Scientist: An arginine on one helix of our target, a bacterial peptidase, pairs with two aspartates of the starting nanobody at once.

The target sequence is: MIASFKHKGLRAFYETGNAKGVRPDLSRRIAIILSILDEADSLDDLNRPSFRLHELSGARKGTWAMSVNGPWRITFTHENGKFSVLDLEQYH

The starting binder is: QVQLVESGGGLVQAGGSLRLSCAASGRVGIVLQYGWFRRAPGKEREFVATINVFDGSTFYTDSVKGRFTISRDHAKNTVSLQMNSLRPEDTAVYYCAASVLDSLTTREEDYKYWGQGTRVTVSA

The two are predicted to dock like this:
């Protein structure tokens, strides 16, 4: 279940379908990821090889990352089946 | 949650045309396919047409191919079914449906969200 967003473009896309705040070349993959997160109860529901799900380290411990395409990823925190602070980031 | 509301149904003579519309609202960013299904009196609900949100690819059941056209207005989150050369056997309640699957699916069970339907009657 998606609980909150950091990225305003992701939120607008999820809530209304308005894709102006996301890159056109990412929108289909973002829709797939959002549909999975909407239904998911745990991190185990995200166990697909293409997602390359992993926890970030150091100051970002507690934040998880999923690959979108190329250098782009979606990050979030997870607690009790809720995915929060969803962000769209370019990989460093 | 995705809400779907159909409109445009009515009574039309055989050979006539109708345009059905489906307005989608709520969390529509998760929808990857929109479809039309129909239920004729005394029959089970059957697939009519589907369209992919992103690449615009379409698929139609054989009995409507060449007569019906599914289309989508991305800006308005609407899906339309243009129905031409209508026949009495097209008489049914028509349902708009939405799927979170990224494939052209004709299976009713693959569509998660449903409208309440709009009635189309084609008189001889």
């Amino acid at each position: 279940m998606i609980a909150s967003f950091k990225h305003k473009g992701l939120r607008a896309f999820y809530e209304t379908g308005n894709a102006k705040g996301v890159r056109p070349d990412l929108s289909r993959r973002i829709a797939i990821i959002l549909s999975i997160l909407d239904e998911a109860d745990s991190l185990d529901d995200l166990n697909r090889p293409s997602f390359r799900l992993h926890e970030l380290s150091g100051a970002r411990k507690g934040t998880w990352a999923m690959s979108v395409n190329g250098p782009w990823r979606i990050t979030f925190t997870h607690e009790n089946g809720k995915f929060s602070v969803l962000d769209l980031e370019q990989y460093h | 949650q995705v809400q779907l509301v159909e409109s445009g149904g009515g009574l039309v003579q055989a050979g006539g045309s109708l345009r059905l519309s489906c307005a989608a609202s709520g969390r529509v960013g998760i929808v990857l396919q929109y479809g039309w299904f129909r239920r004729a009196p005394g029959k089970e609900r059957e697939f009519v047409a589907t369209i992919n949100v992103f690449d615009g690819s379409t698929f139609y059941t054989d009995s409507v191919k060449g007569r019906f056209t599914i289309s989508r207005d991305h800006a308005k989150n609407t899906v339309s079914l243009q129905m031409n050369s209508l026949r009495p056997e097209d008489t049914a309640v028509y349902y708009c449906a939405a799927s979170v699957l990224d494939s052209l699916t004709t299976r009713e069970e693959d569509y998660k969200y449903w409208g309440q339907g709009t009635r189309v009657t084609v008189s001889a």

What else holds them together?

Colleague: All structures and effects here are computed, with no experimental confirmation. Numbering runs sequentially along each chain, without an antibody scheme. That arginine is target Arg28, met by binder Asp55 in CDR2 and Asp102 in CDR3. In CDR1, binder Ile30 rests against target Tyr14, Leu34 and Ser35, and binder Leu32 against target Ala31 and Ile32.

Scientist: The first step changes binder Phe54 to Val. The CDR2 ring lies against target Ser27, Arg28 and Ala31. What happens?

Colleague: The predicted effect is strongly negative. No reliable pose emerges, so there are no new contacts to read. Valine is probably too short to cover that stretch of helix.

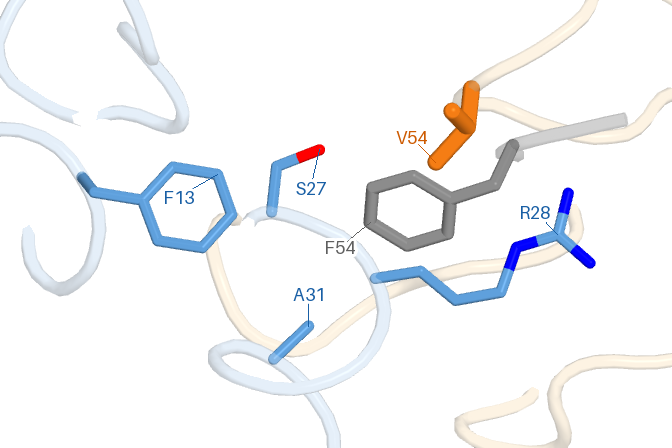
Binder Phe54 to Val, with the old side chain gray, the new one orange, and target Phe13, Ser27, Arg28 and Ala31 blue. Each close-up shows one of several predicted models, with close polar atoms joined by dashes; the text counts only contacts that most of the models share.

Scientist: What about binder Gly29 to Tyr? This CDR1 glycine just grazes target Phe13, Tyr14, Gly17 and Ala31.

Colleague: That is expected to hurt badly, and the binder's placement becomes uncertain. The loop may run too close to the target to admit a ring.

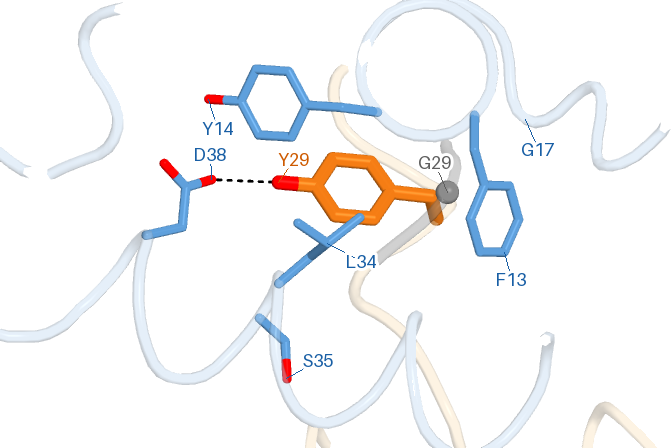
Binder Gly29 to Tyr, near target Phe13, Tyr14, Gly17 and Leu34.

Scientist: And binder Gly29 to Leu with Phe54 to Glu, changing both the glycine by target Tyr14 and the ring on target Arg28?

Colleague: Together they have a large negative predicted effect, with no dependable pose. Crowding at 29 or lost aromatic packing at 54 could be responsible, but the two cannot be separated.

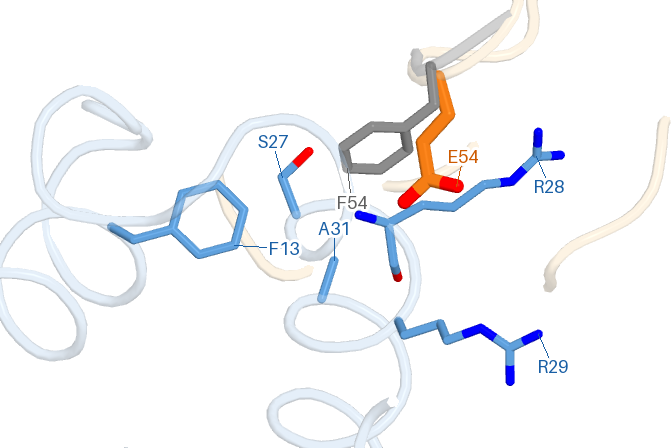
Binder Phe54 to Glu, laid onto the earlier design's pose beside target Phe13, Ser27, Arg28, Arg29 and Ala31.

Scientist: In CDR3, binder Lys112 forms a salt bridge with target Glu39. How does Lys112 to His fare?

Colleague: It is expected to hurt. Histidine makes no lasting target contact, probably because it is shorter and mostly uncharged. The starting design remains the current lead.

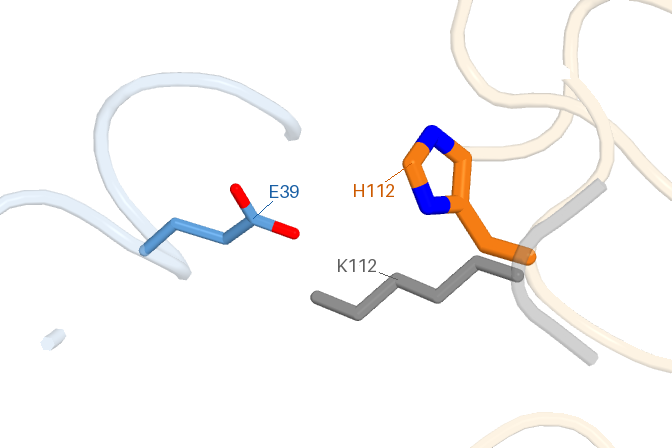
Binder Lys112 to His, beside target Glu39.

Scientist: Binder Arg27 in CDR1 leans on and hydrogen-bonds to target Tyr14, and forms a salt bridge with target Asp38. What does Arg27 to Tyr do?

Colleague: The predicted effect is positive, making this the current lead. The salt bridge and original hydrogen bond go, but the ring lies against target Tyr14 and Glu15, and binder Gly29 gains a backbone-to-backbone hydrogen bond with target Tyr14. A better-seated loop may outweigh the losses.

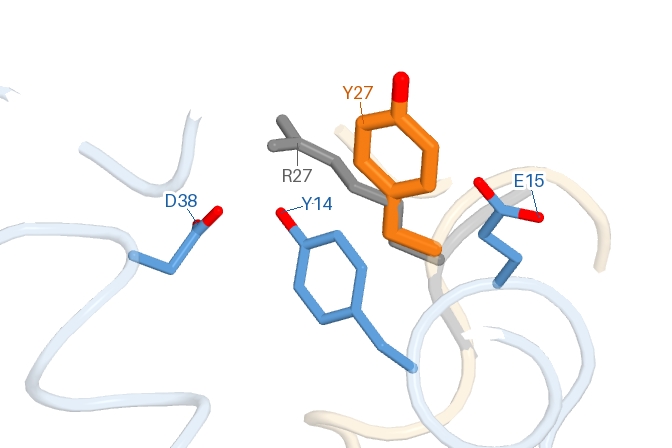
Binder Arg27 to Tyr, with target Tyr14, Glu15 and Asp38.

Scientist: Binder Lys112 now rests against target Glu39 as well as pairing with its charge. What about Lys112 to Tyr?

Colleague: That is expected to hurt considerably. Tyrosine finds no stable contact, which suggests a neutral ring cannot stand in for the charge.

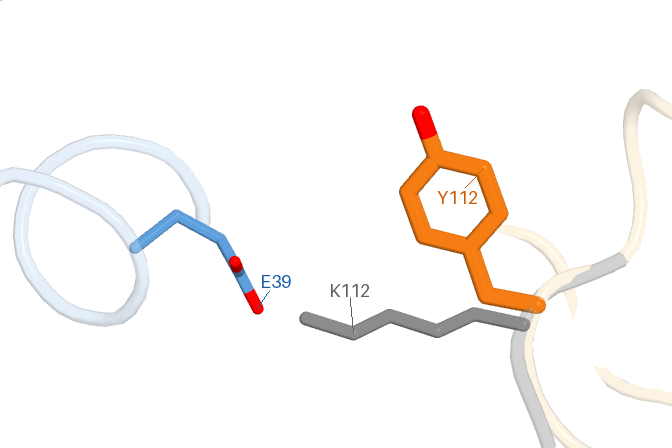
Binder Lys112 to Tyr, beside target Glu39.

Scientist: Suppose we change binder Tyr27 to Trp, where the ring meets target Tyr14 and Glu15?

Colleague: The predicted effect is negative. Tryptophan touches the same two residues, so the contacts don't explain the difference.

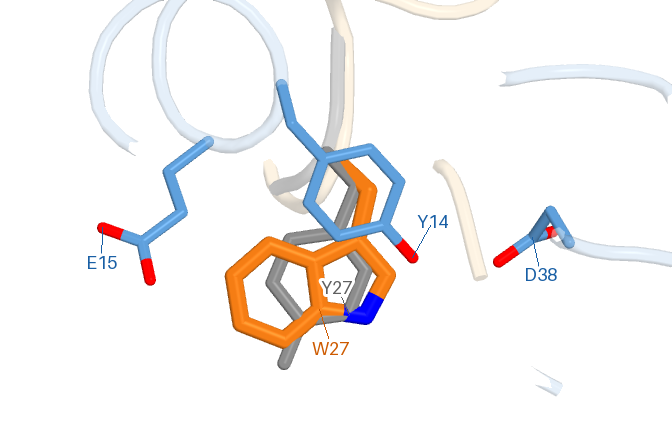
Binder Tyr27 to Trp, with target Tyr14, Glu15 and Asp38.

Scientist: And binder Lys112 to Gly, at the position paired with target Glu39?

Colleague: It is expected to hurt. Glycine has no persistent contact with the target, and as with histidine and tyrosine, the missing salt bridge is the likely cost.

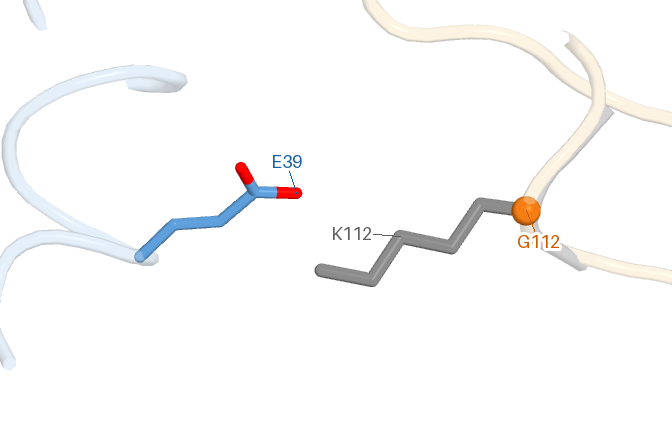
Binder Lys112 to Gly, beside target Glu39.

Scientist: In the current lead, binder Phe54 touches target Phe13 along with Ser27, Arg28 and Ala31. What comes of Phe54 to Arg?

Colleague: A strongly negative predicted effect, and no trustworthy pose. A flexible positive side chain probably suits neither the nonpolar part of this patch nor target Arg28.

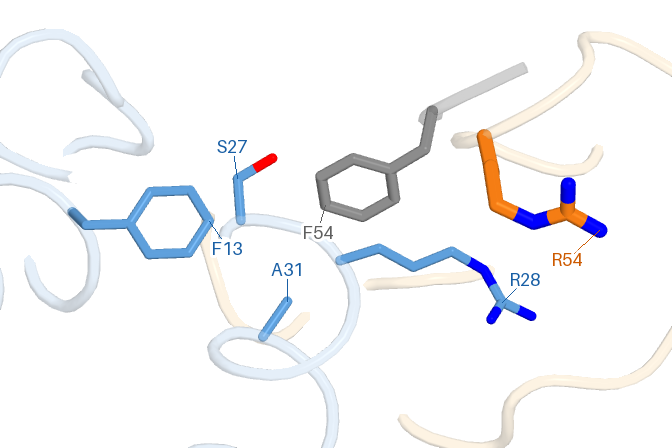
Binder Phe54 to Arg, with target Phe13, Ser27, Arg28 and Ala31.

Scientist: This step combines binder Tyr27 to Lys and Gly29 to Leu. The tyrosine contacts target Tyr14 and Glu15, while the glycine bonds to the backbone of target Tyr14. What follows?

Colleague: The pair is expected to hurt severely, leaving the complex poorly defined. That fits crowding at 29, although losing the ring at 27 may also contribute.

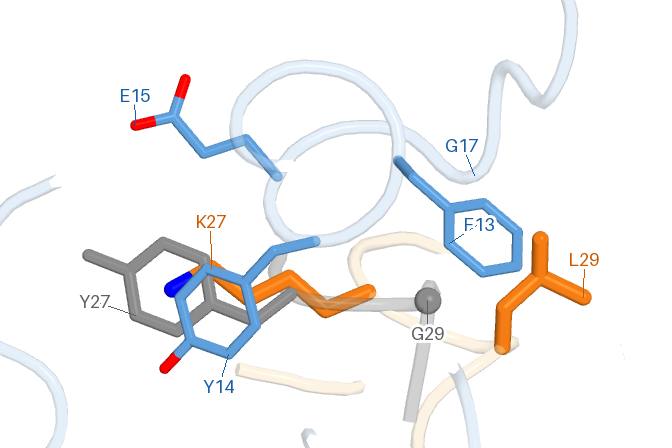
Binder Gly29 to Leu and Tyr27 to Lys, with target Phe13, Tyr14, Glu15 and Gly17.

Scientist: What about binder Gly29 to Trp alone, at that backbone bond to target Tyr14?

Colleague: The predicted effect is large and negative. The binder cannot be placed reliably, plausibly because an indole prevents the two backbones from approaching.

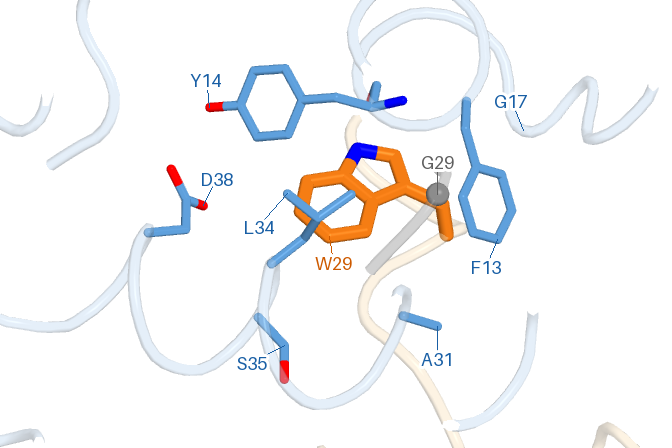
Binder Gly29 to Trp, near target Phe13, Tyr14, Ala31 and Leu34.

Scientist: Next door, binder Val28 sits against target Thr16. How does Val28 to Leu do?

Colleague: It is expected to help, and joins Tyr27 in the current lead. Leucine keeps the contact with target Thr16. Binder Gly29 adds a backbone hydrogen bond with target Phe13, and binder Ile30 reaches target Asp38, though the binder's framework Asn77 loses its hydrogen bond to the backbone of target Thr16. The longer side chain may shift how CDR1 settles.

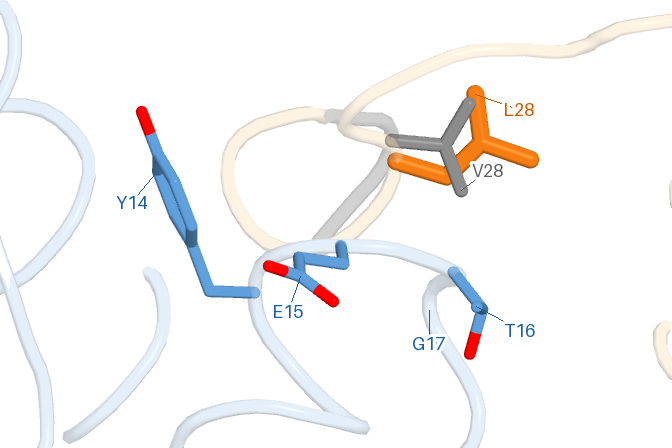
Binder Val28 to Leu, with target Tyr14, Glu15, Thr16 and Gly17.

Scientist: Now take binder Leu28 to Ala with Ile30 to Phe. The leucine touches target Thr16, and the isoleucine target Tyr14, Leu34, Ser35 and Asp38.

Colleague: Their predicted effect is sharply negative, with no convincing pose. Alanine may leave a gap, or phenylalanine may overfill its space; neither edit is isolated.

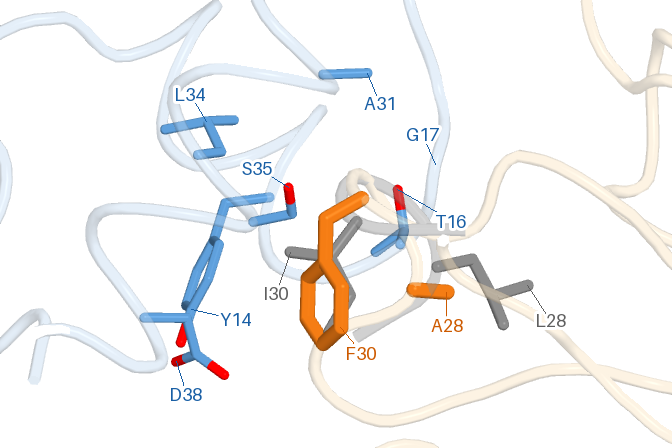
Binder Ile30 to Phe and Leu28 to Ala, near target Tyr14, Thr16, Leu34, Ser35 and Asp38.

Scientist: What about binder Phe54 to Trp, over target Phe13, Ser27, Arg28 and Ala31?

Colleague: It is expected to hurt greatly. Tryptophan keeps those partners, but binder Leu32 loses contact with target Ala31. The larger ring may disturb the packing nearby.

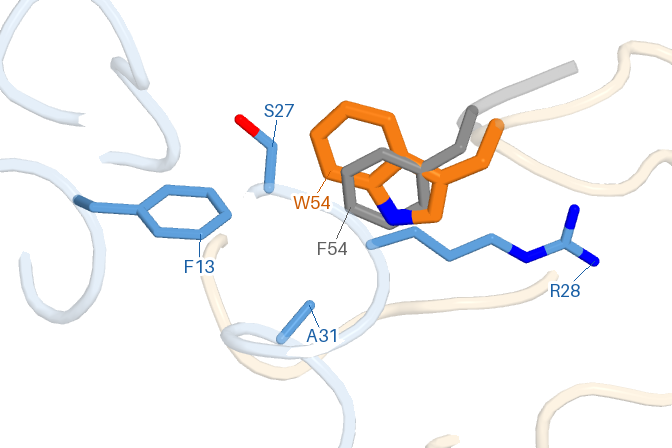
Binder Phe54 to Trp, with target Phe13, Ser27, Arg28 and Ala31.

Scientist: Binder Gly29 now bonds to the backbones of target Phe13 and Tyr14. What does Gly29 to Phe give?

Colleague: Another strongly negative predicted effect and an uncertain pose, as with every variant replacing this glycine. Lack of room is the simplest inference.

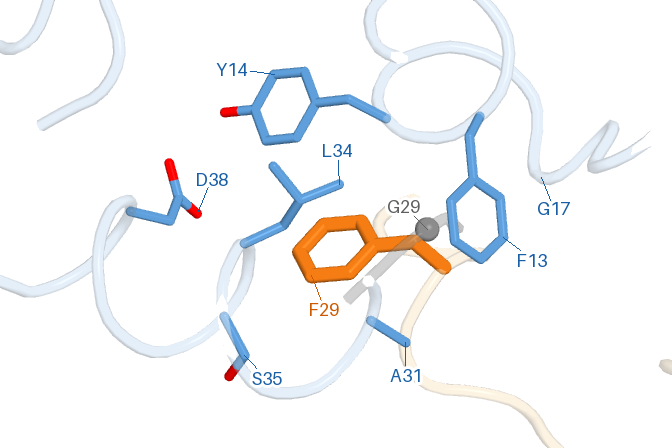
Binder Gly29 to Phe, near target Phe13, Tyr14, Ala31 and Leu34.

Scientist: Binder Gly26, also in CDR1, only brushes target Glu15 and Thr16. How about Gly26 to Ile?

Colleague: That is expected to hurt a great deal. Isoleucine merely skims target Glu15, and binder Ile30 comes away from target Asp38. A branched residue may distort the loop while adding little contact.

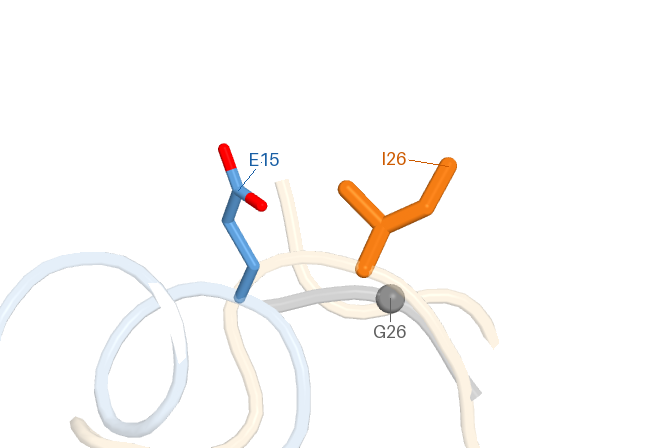
Binder Gly26 to Ile, beside target Glu15.

Scientist: And binder Tyr27 to Arg with Asn52 to His? The tyrosine lies on target Tyr14 and Glu15, while the CDR2 asparagine hardly reaches target Arg28.

Colleague: The predicted effect is positive, and both edits enter the current lead. Binder His52 rests against target Arg28 and hydrogen-bonds to it. Binder Arg27 recovers its hydrogen bond to target Tyr14 and its salt bridge with target Asp38. Since tyrosine beat arginine earlier, histidine is a tempting explanation, but binder Leu28 has arrived since, so the credit belongs to the pair.

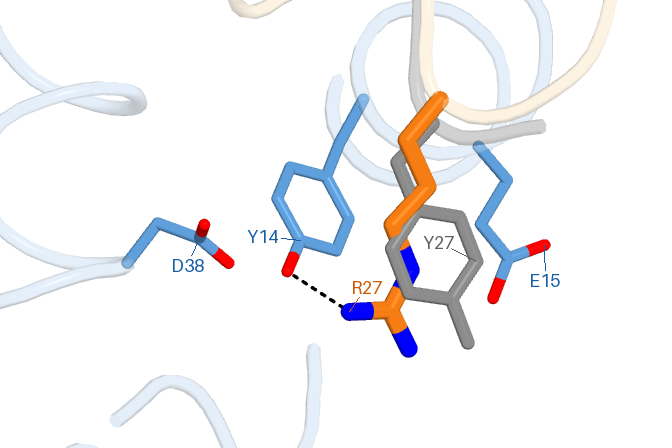
Binder Tyr27 to Arg, with target Tyr14, Glu15 and Asp38.

Scientist: Which design is best overall?

Colleague: That one, which has a confidently modelled interface and is predicted to be far better than the start. Its net edits are Val28 to Leu and Asn52 to His.

Its sequence is: QVQLVESGGGLVQAGGSLRLSCAASGRLGIVLQYGWFRRAPGKEREFVATIHVFDGSTFYTDSVKGRFTISRDHAKNTVSLQMNSLRPEDTAVYYCAASVLDSLTTREEDYKYWGQGTRVTVSA

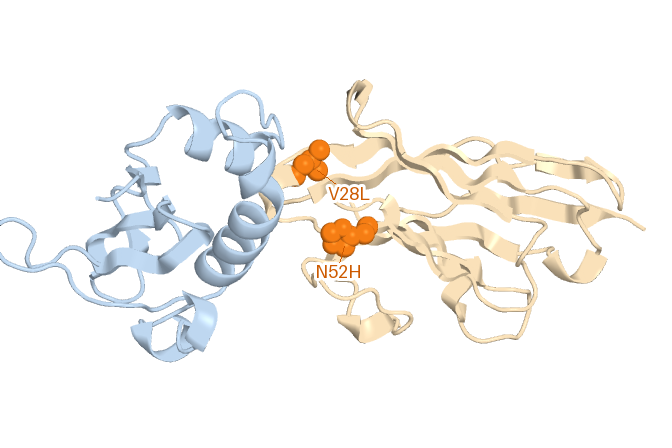
The final complex, with the target pale blue, the binder pale orange, and side chains differing from the start as orange spheres.

Scientist: So what does this target want from a binder?

Colleague: The predictions favor a CDR1 lying close against target Phe13 and Tyr14. In the binder, that means glycine at 29 for backbone hydrogen bonding, glycine kept at 26, leucine at 28, and aliphatic packing from Ile30 and Leu32, though neither of those two is varied alone. Binder position 27 accommodates tyrosine or arginine, which make different contacts.

Around target Arg28, the favored design has binder Phe54 for packing, His52 for a hydrogen bond, and the unchanged Asp55 and Asp102 for charge pairing. Target Glu39 is best met by the long, positive side chain of binder Lys112.

The predictions argue against bulk at either glycine, tryptophan at 27, loss of the charge at 112, and a smaller, larger or charged replacement for binder Phe54.